# Nanobody variants against a desulfoferrodoxin iron-binding domain

The target was the desulfoferrodoxin ferrous iron-binding domain-containing protein from Candidatus Portnoybacteria.

Target sequence: MLISFPENPEKLTAFEKMHIPAVWLLGSQIKVTVGEKPHLMMPNHFIEWIELYDGEECLARVELRPQQKAEFIVDIGGRVGYFKARALCSQHGLWQSGWR

Starting nanobody, numbered sequentially along the chain: QVQLQESGGGLVQPGGSLRLSCAASGSTSGIIQMGWYRQAPGKQRELVAAINRSGSTLYADSVKGRFTISRDNAKNTVYLQMNSLKPEDTAVYYCTAVDGSYFKLYWGQGTQVTVSS

The two are predicted to dock like this:
Amino acid sequence: MLISFPENPEKLTAFEKMHIPAVWLLGSQIKVTVGEKPHLMMPNHFIEWIELYDGEECLARVELRPQQKAEFIVDIGGRVGYFKARALCSQHGLWQSGWR
Amino acid sequence: QVQLQESGGGLVQPGGSLRLSCAASGSTSGIIQMGWYRQAPGKQRELVAAINRSGSTLYADSVKGRFTISRDNAKNTVYLQMNSLKPEDTAVYYCTAVDGSYFKLYWGQGTQVTVSS
Repeated sequence: MLISFPENPEKLTAFEKMHIPAVWLLGSQIKVTVGEKPHLMMPNHFIEWIELYDGEECLARVELRPQQKAEFIVDIGGRVGYFKARALCSQHGLWQSGWR
Repeated sequence: QVQLQESGGGLVQPGGSLRLSCAASGSTSGIIQMGWYRQAPGKQRELVAAINRSGSTLYADSVKGRFTISRDNAKNTVYLQMNSLKPEDTAVYYCTAVDGSYFKLYWGQGTQVTVSS
């Protein structure tokens, strides 16, 4: 499955703002939102799951259903890592945060 | 190796406004997120607002519609416009920055905001 990345992480398009996960470091937690503008969560068009990675290691995954918010929070304690997130849209495929 | 300098705190009446500023210096090219936390006496430090490199924002529910975070792209400075202030907003406000290399979180020294008649 092809992974879509931002073309320019400093200037996301409107389509990218709805699909590229945003990774927020909030003290001992990471919050992931999909996207920087809320994605639709309808039965025929929604974010199916979100994963958080440290490098190539998957730290957490949430399975989502329509009508839920496309977000989750993971407590990472004092972990220092190279964090990125992936999200699957039912219609527009797999998207990943951060720089290529 | 990021230093953060807050300014703009003070005493204000309920319903009033303040604008906080935070300038980042040092190794700032890697900063991917800046924001504000606050800590009231006897409470845990809590997120107020954050802004990322693309300009998207995140707010605590308690401040939505009253506070606005913004960033000056040219100066590595983040602002917090605080309107309709309430006594519950009384706290030390801390500027934060996140370096994207290893998600290092940097903290300022804090600036006191007191909302009292």

All structures and outcomes below were computed rather than measured, and remain unverified predictions.

## The CDR2 face

I51M+R53L left the binder's predicted hold on the target about where it was in the starting design, the first incumbent. Binder Met51, like the isoleucine before it, only grazed target Trp24. Leu53 still lay against target Glu10 but could not form the arginine's salt bridge, a loss that the pair of changes appeared to tolerate.

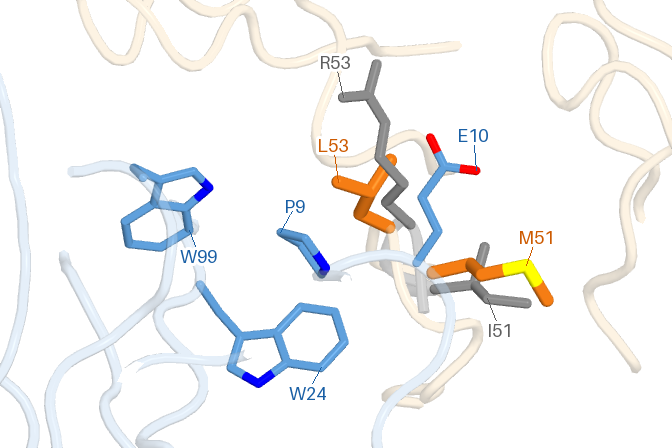
I51M+R53L near target Glu10 and Trp24, with old side chains in gray, new ones in orange and target residues in blue. In every panel, a dashed line is a polar contact in that particular model; a bond that most other predictions lack is treated as absent in the text.

When N52S was introduced, predicted affinity fell. Binder Asn52 had rested on target Trp24 and hydrogen-bonded to target Glu36. The smaller serine kept only the contact with the ring, so either the missing bond or the reduced bulk could have been responsible.

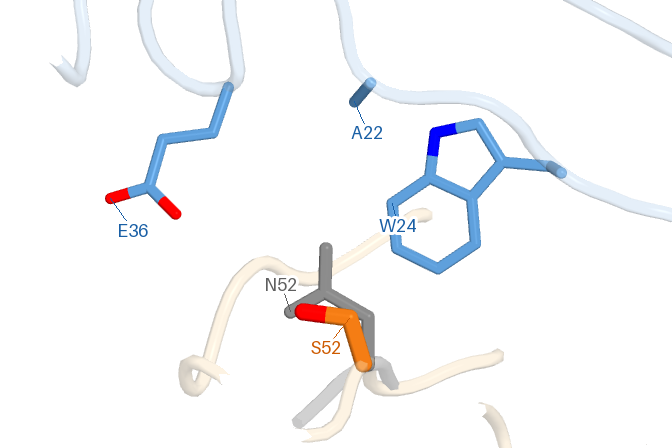
N52S with target Ala22, Trp24 and Glu36.

L58P registered a large drop in predicted affinity. Binder Leu58 had packed against target Trp24, Leu26 and Lys31, whereas the variant could not be placed reliably on the target. Proline lacks leucine's reach and constrains the backbone, and either property might have disrupted this largely nonpolar contact.

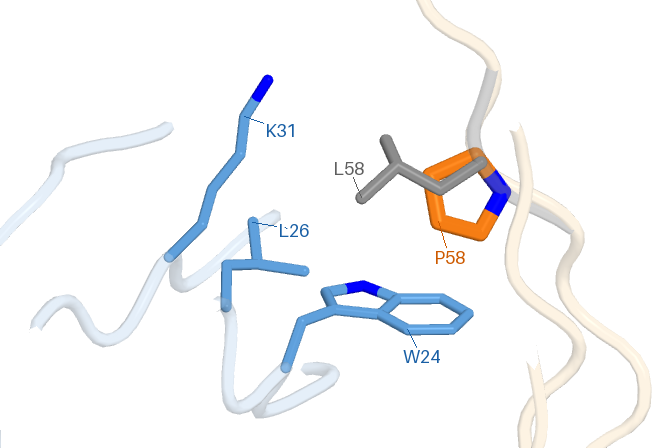
L58P laid onto the earlier pose, beside target Trp24, Leu26 and Lys31.

The N52I variant was expected to bind about as well as the incumbent. Isoleucine stayed against target Trp24 and gave up the bond to target Glu36, while binder Gln33 lost its own contact with Trp24. Since serine had forfeited the same bond and fared worse, the comparison suggested that sufficient bulk beside the ring could compensate for it.

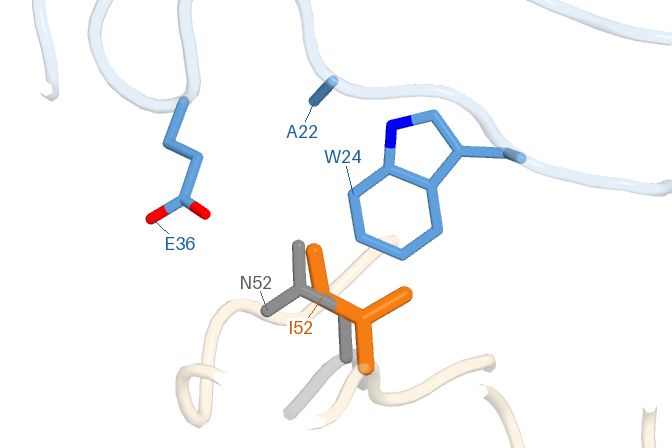
N52I with target Ala22, Trp24 and Glu36.

Carrying R53I+G100S, the modelled complex appeared as stable as the incumbent. Binder Ile53 touched target Glu10 without a salt bridge, and Ser100 in CDR3 was as marginal to target Tyr82 as glycine had been. The charge pair again seemed dispensable, although neither change was examined alone.

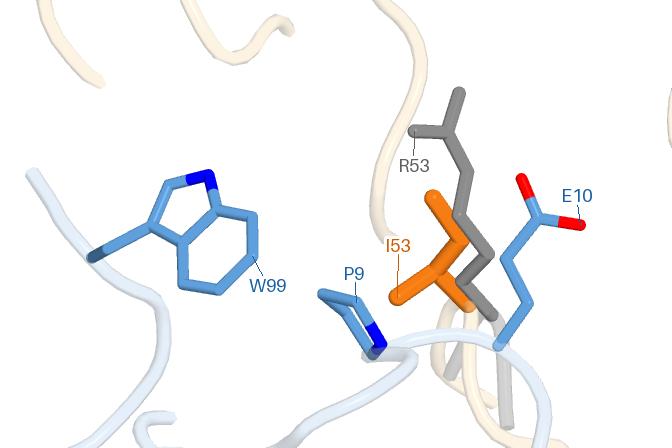
R53I with target Pro9, Glu10 and Trp99.

A50W left the predicted hold far looser. Binder Ala50 had sat directly against target Trp24, and with tryptophan in its place no dependable binding arrangement emerged. A gap suited to a methyl group probably had no room for a second indole ring.

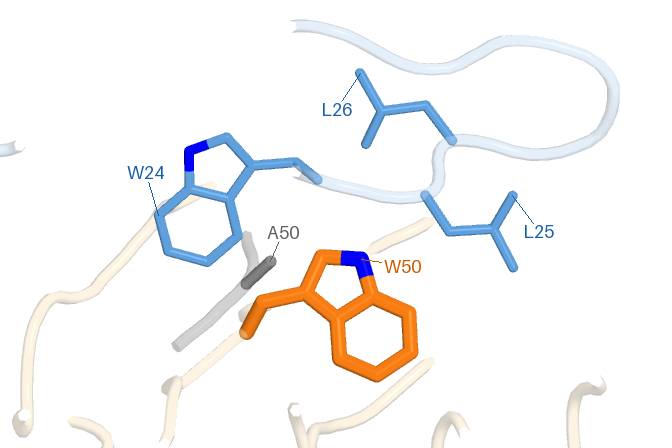
A50W with target Trp24, Leu25 and Leu26.

With S54K in the binder, computed affinity declined. Serine had contacted target Leu12 and hydrogen-bonded to target Glu36. Lysine exchanged both for a bond to the backbone of target Pro9, and neighbouring binder Arg53 lost its packing and salt bridge with target Glu10. The long, charged side chain seemed to unsettle the loop despite the acidic residues nearby.

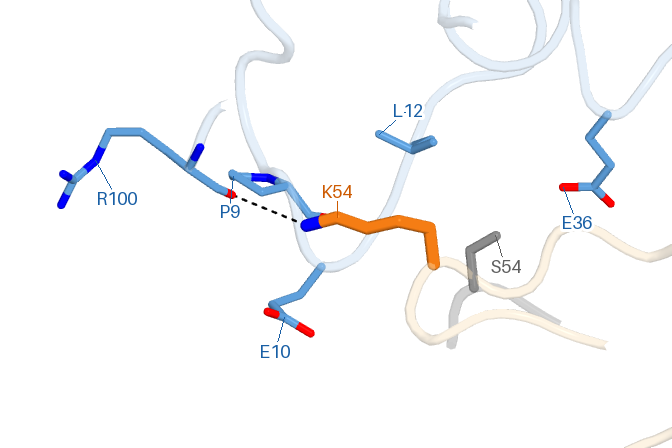
S54K with target Pro9, Glu10, Leu12 and Glu36.

For L58K, predicted affinity was sharply down. The leucine's contacts with target Trp24, Leu26 and Lys31 gave way to a model with no trustworthy pose. Lysine would have brought a charge onto a hydrophobic patch and close to another positive residue, a plausible reason for the size of the loss.

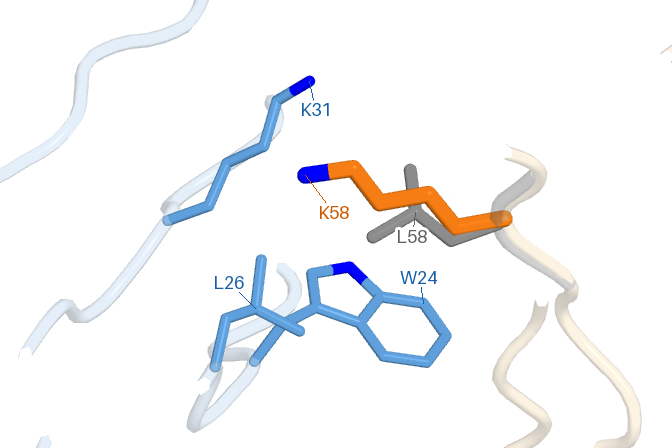
L58K laid onto the earlier pose, beside target Trp24, Leu26 and Lys31.

## Position 103 in CDR3

The F103W variant was predicted to bind the target better, and it became the incumbent. Binder Phe103 had packed against target Val23, Leu25 and Phe83. Tryptophan retained those partners and also reached target Tyr82, so the gain probably came from a broader ring covering more of this nonpolar surface.

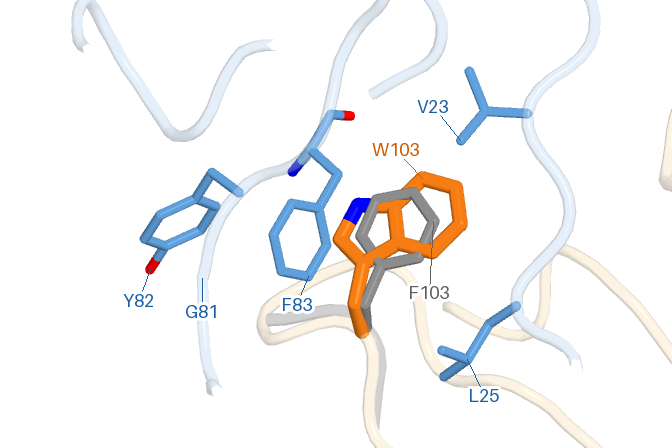
F103W with target Val23, Leu25, Tyr82 and Phe83.

## Positions 56 to 58 and CDR1

With L58I, the computed complex looked about as stable as the incumbent, which was retained. Isoleucine preserved the packing on target Trp24 and Leu26 but no longer met target Lys31. Binder Ser54 also regained a bond to target Glu36 that the incumbent lacked. Set beside proline and lysine, this suggested that position 58 needed a hydrophobic side chain of about leucine's size.

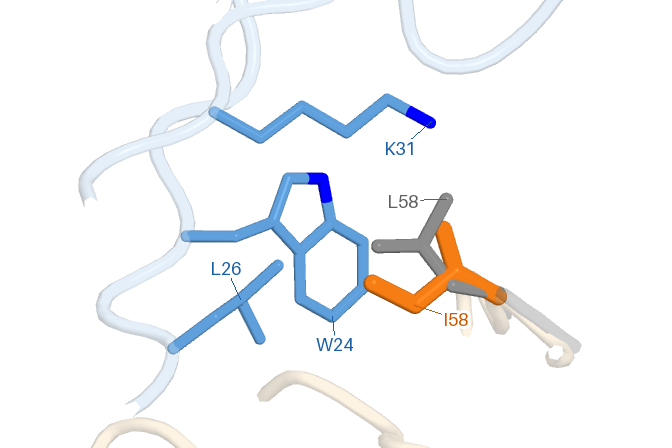
L58I with target Trp24, Leu26 and Lys31.

S56I tightened the predicted hold and was carried forward alongside F103W. In the incumbent, binder Ser56 had rested only on target Trp24, whereas isoleucine packed against target Leu12, Ala22 and Glu36. Binder Ser54 gained a bond to the backbone of target Pro9, and the backbone of binder Thr57 gained one to Glu36, although binder Leu58 lost touch with target Leu26. The branched hydrocarbon apparently filled space that serine had left open and helped seat the loop.

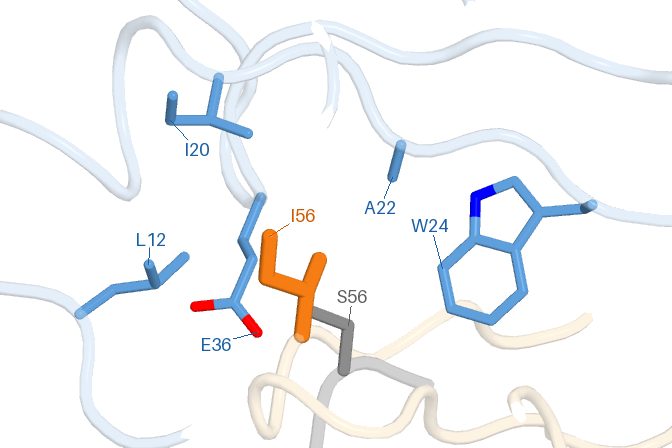
S56I with target Leu12, Ala22, Trp24 and Glu36.

When Q33Y+T57K was introduced, predicted affinity fell steeply. Binder Gln33 had lain against target Trp24 and bonded to the backbone of target Leu25, while binder Thr57 had engaged target Glu36 through both backbone and side chain. The variant yielded no convincing complex. Tyrosine might have crowded the target strand, but this variant alone could not separate the two changes.

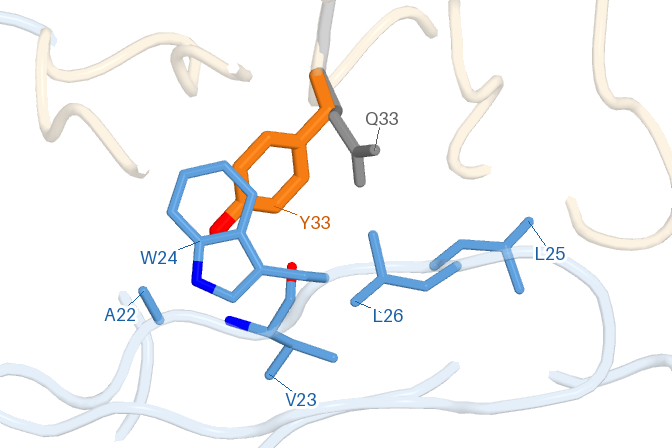
Q33Y laid onto the earlier pose, beside target Val23, Trp24 and Leu25.

## CDR3 and the CDR2 rim

S101T+W103R moved predicted affinity up, and both changes joined the incumbent. Binder Ser101 had made no consistent contact, but Thr101 packed on target Tyr82 and formed a backbone-to-backbone hydrogen bond with target Gly81. Arg103 abandoned the tryptophan's hydrophobic patch and lay against target Val80.

Binder Tyr102 now packed on target Val23 and bonded to its backbone, and binder Leu58 recovered target Leu26. CDR3 thus appeared to have settled into a different arrangement, for which neither change could be credited separately.

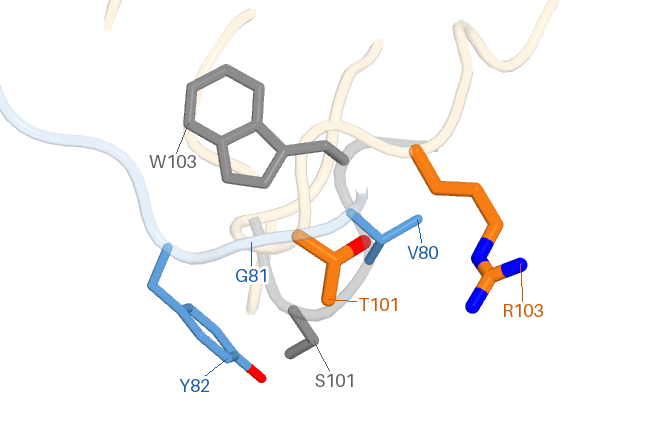
S101T+W103R with target Val80, Gly81 and Tyr82, the old binder laid onto the new pose.

The T57K variant was expected to bind just as well as the incumbent and was not adopted. Lysine kept the backbone bond to target Glu36 and lost the one made by the threonine side chain, which therefore seemed the less important. This tolerance pointed to Q33Y as the likelier cause of the earlier steep loss, although CDR3 had changed in the meantime.

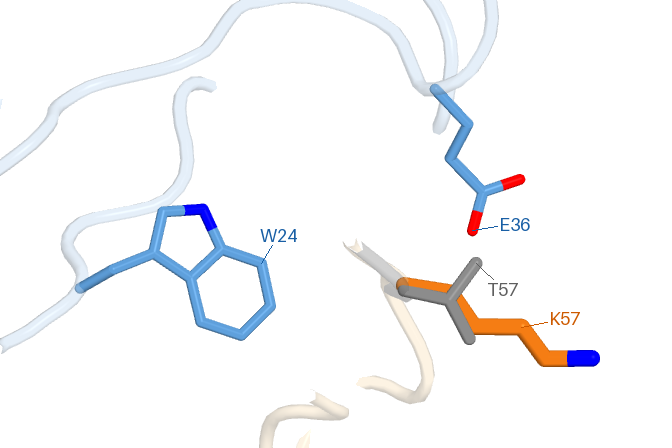
T57K with target Trp24 and Glu36.

Carrying S54A, the modelled complex appeared no more or less stable than the incumbent. Alanine kept the contact with target Leu12 but lost the hydroxyl's bond to the backbone of target Pro9, while binder Arg53 gained packing on target Glu10. Given the earlier result with lysine, small size seemed to matter more here than hydrogen bonding.

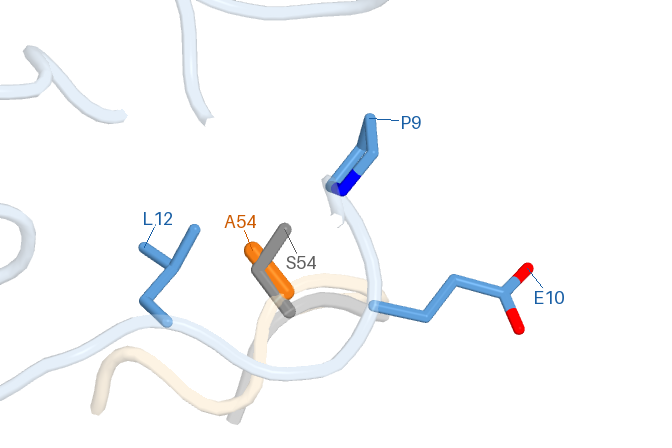
S54A with target Pro9, Glu10 and Leu12.

T101V left the predicted hold looser. Valine has nearly the shape of threonine, yet it maintained neither the packing on target Tyr82 nor the backbone bond to target Gly81, whose backbone bonded to binder Arg103 instead. Binder Tyr37 and Tyr102 lost their bonds to the backbones of target Gly27 and Val23, respectively, and binder Leu58 left target Leu26. The threonine hydroxyl may have supported the loop's conformation, since the lost Gly81 bond had not involved it directly.

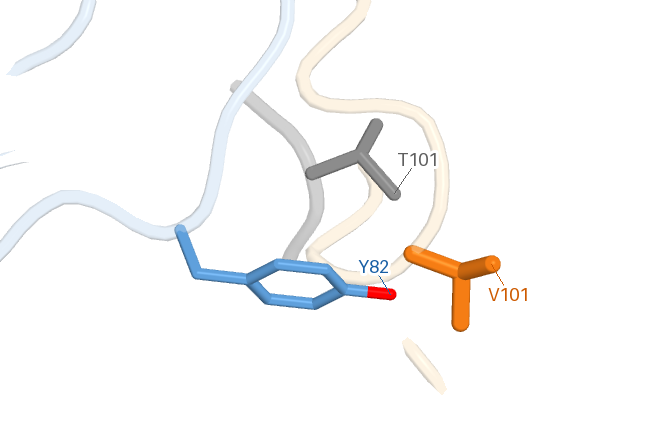
T101V with target Tyr82, the old binder laid onto the new pose.

When G100H was placed in the binder, computed affinity held steady, and the incumbent stood. Glycine had only brushed target Gly81 and Tyr82. Histidine packed on Tyr82, but binder Thr101 lost its contact with that ring, so one interaction seemed simply to replace another.

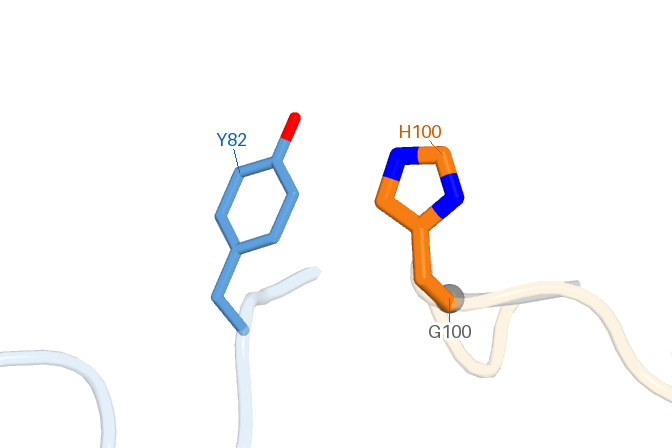
G100H with target Tyr82.

For R103F, predicted affinity was down. The restored phenylalanine traded arginine's contact with target Val80 for packing on target Leu25, Ile76 and Phe83. However, the bonds from binder Thr101 to target Gly81 and from binder Tyr37 to target Gly27 disappeared, as did the contact of binder Leu58 with target Leu26. A larger aromatic ring had helped in the earlier CDR3 arrangement, but here a ring apparently competed with the one formed around Thr101.

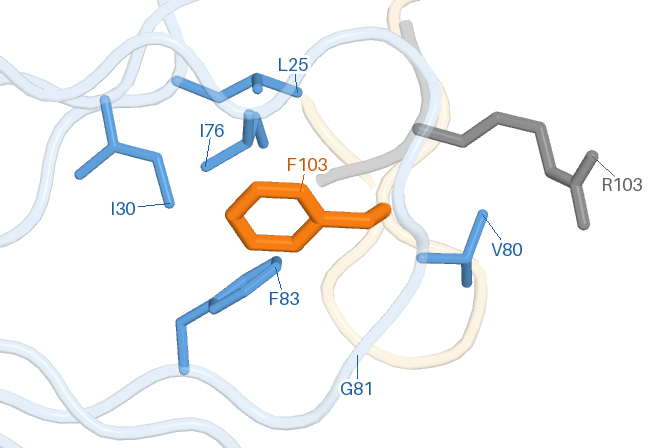
R103F with target Leu25, Ile76, Val80 and Phe83.

The R53L variant was predicted to be less able to bind the target. By this stage binder Arg53 only skimmed target Pro9 and Glu10, and leucine did the same while also brushing target Trp99. The Tyr37, Leu58 and Thr101 interactions lost with R103F vanished here too. The slight local contacts did not explain this, and the tolerance seen earlier in paired changes did not carry over.

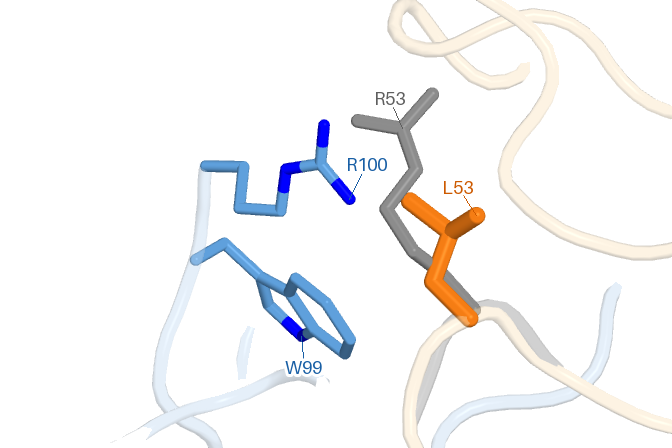
R53L with target Trp99 and Arg100.

## The interface as a whole

The best design combined S56I+S101T+W103R, with F103W having served as an intermediate. It was predicted to bind far better than the starting nanobody, and its interface was modelled with confidence.

Final sequence: QVQLQESGGGLVQPGGSLRLSCAASGSTSGIIQMGWYRQAPGKQRELVAAINRSGITLYADSVKGRFTISRDNAKNTVYLQMNSLKPEDTAVYYCTAVDGTYRKLYWGQGTQVTVSS

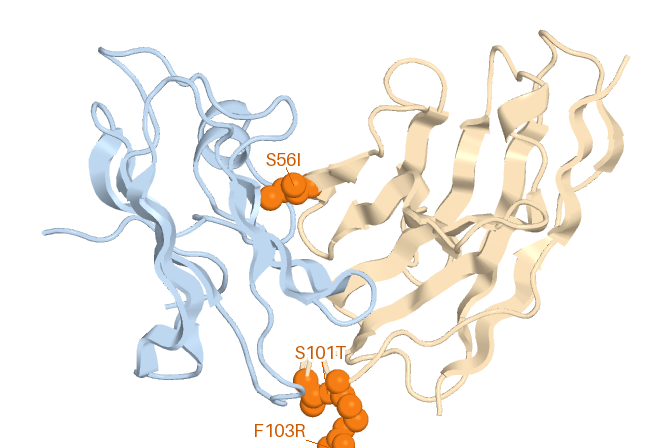
The final complex, with the target in pale blue, the binder in pale orange and side chains that differ from the start as orange spheres.

The predictions favored close, size-matched packing around target Trp24 and Leu26. On the binder, this meant a small Ala50, asparagine or isoleucine at 52, leucine or isoleucine at 58, and a hydrophobic Ile56 reaching target Leu12 and Ala22. A small residue suited position 54, while position 57 appeared to contribute mainly through its backbone bond to target Glu36.

They also favored hydrogen bonds to the target's backbone, from binder Gln33 to Leu25, Tyr37 to Gly27, Thr101 to Gly81 and Tyr102 to Val23. In CDR3, Thr101 paired with Arg103 was preferred to an aromatic residue at 103, and position 100 was permissive.

The models disfavored tryptophan at binder position 50, serine at 52, lysine at 54, proline or lysine at 58, valine at 101 and probably tyrosine at 33. In the final design, they also favored keeping Arg53 over leucine, despite its slight contact with the target.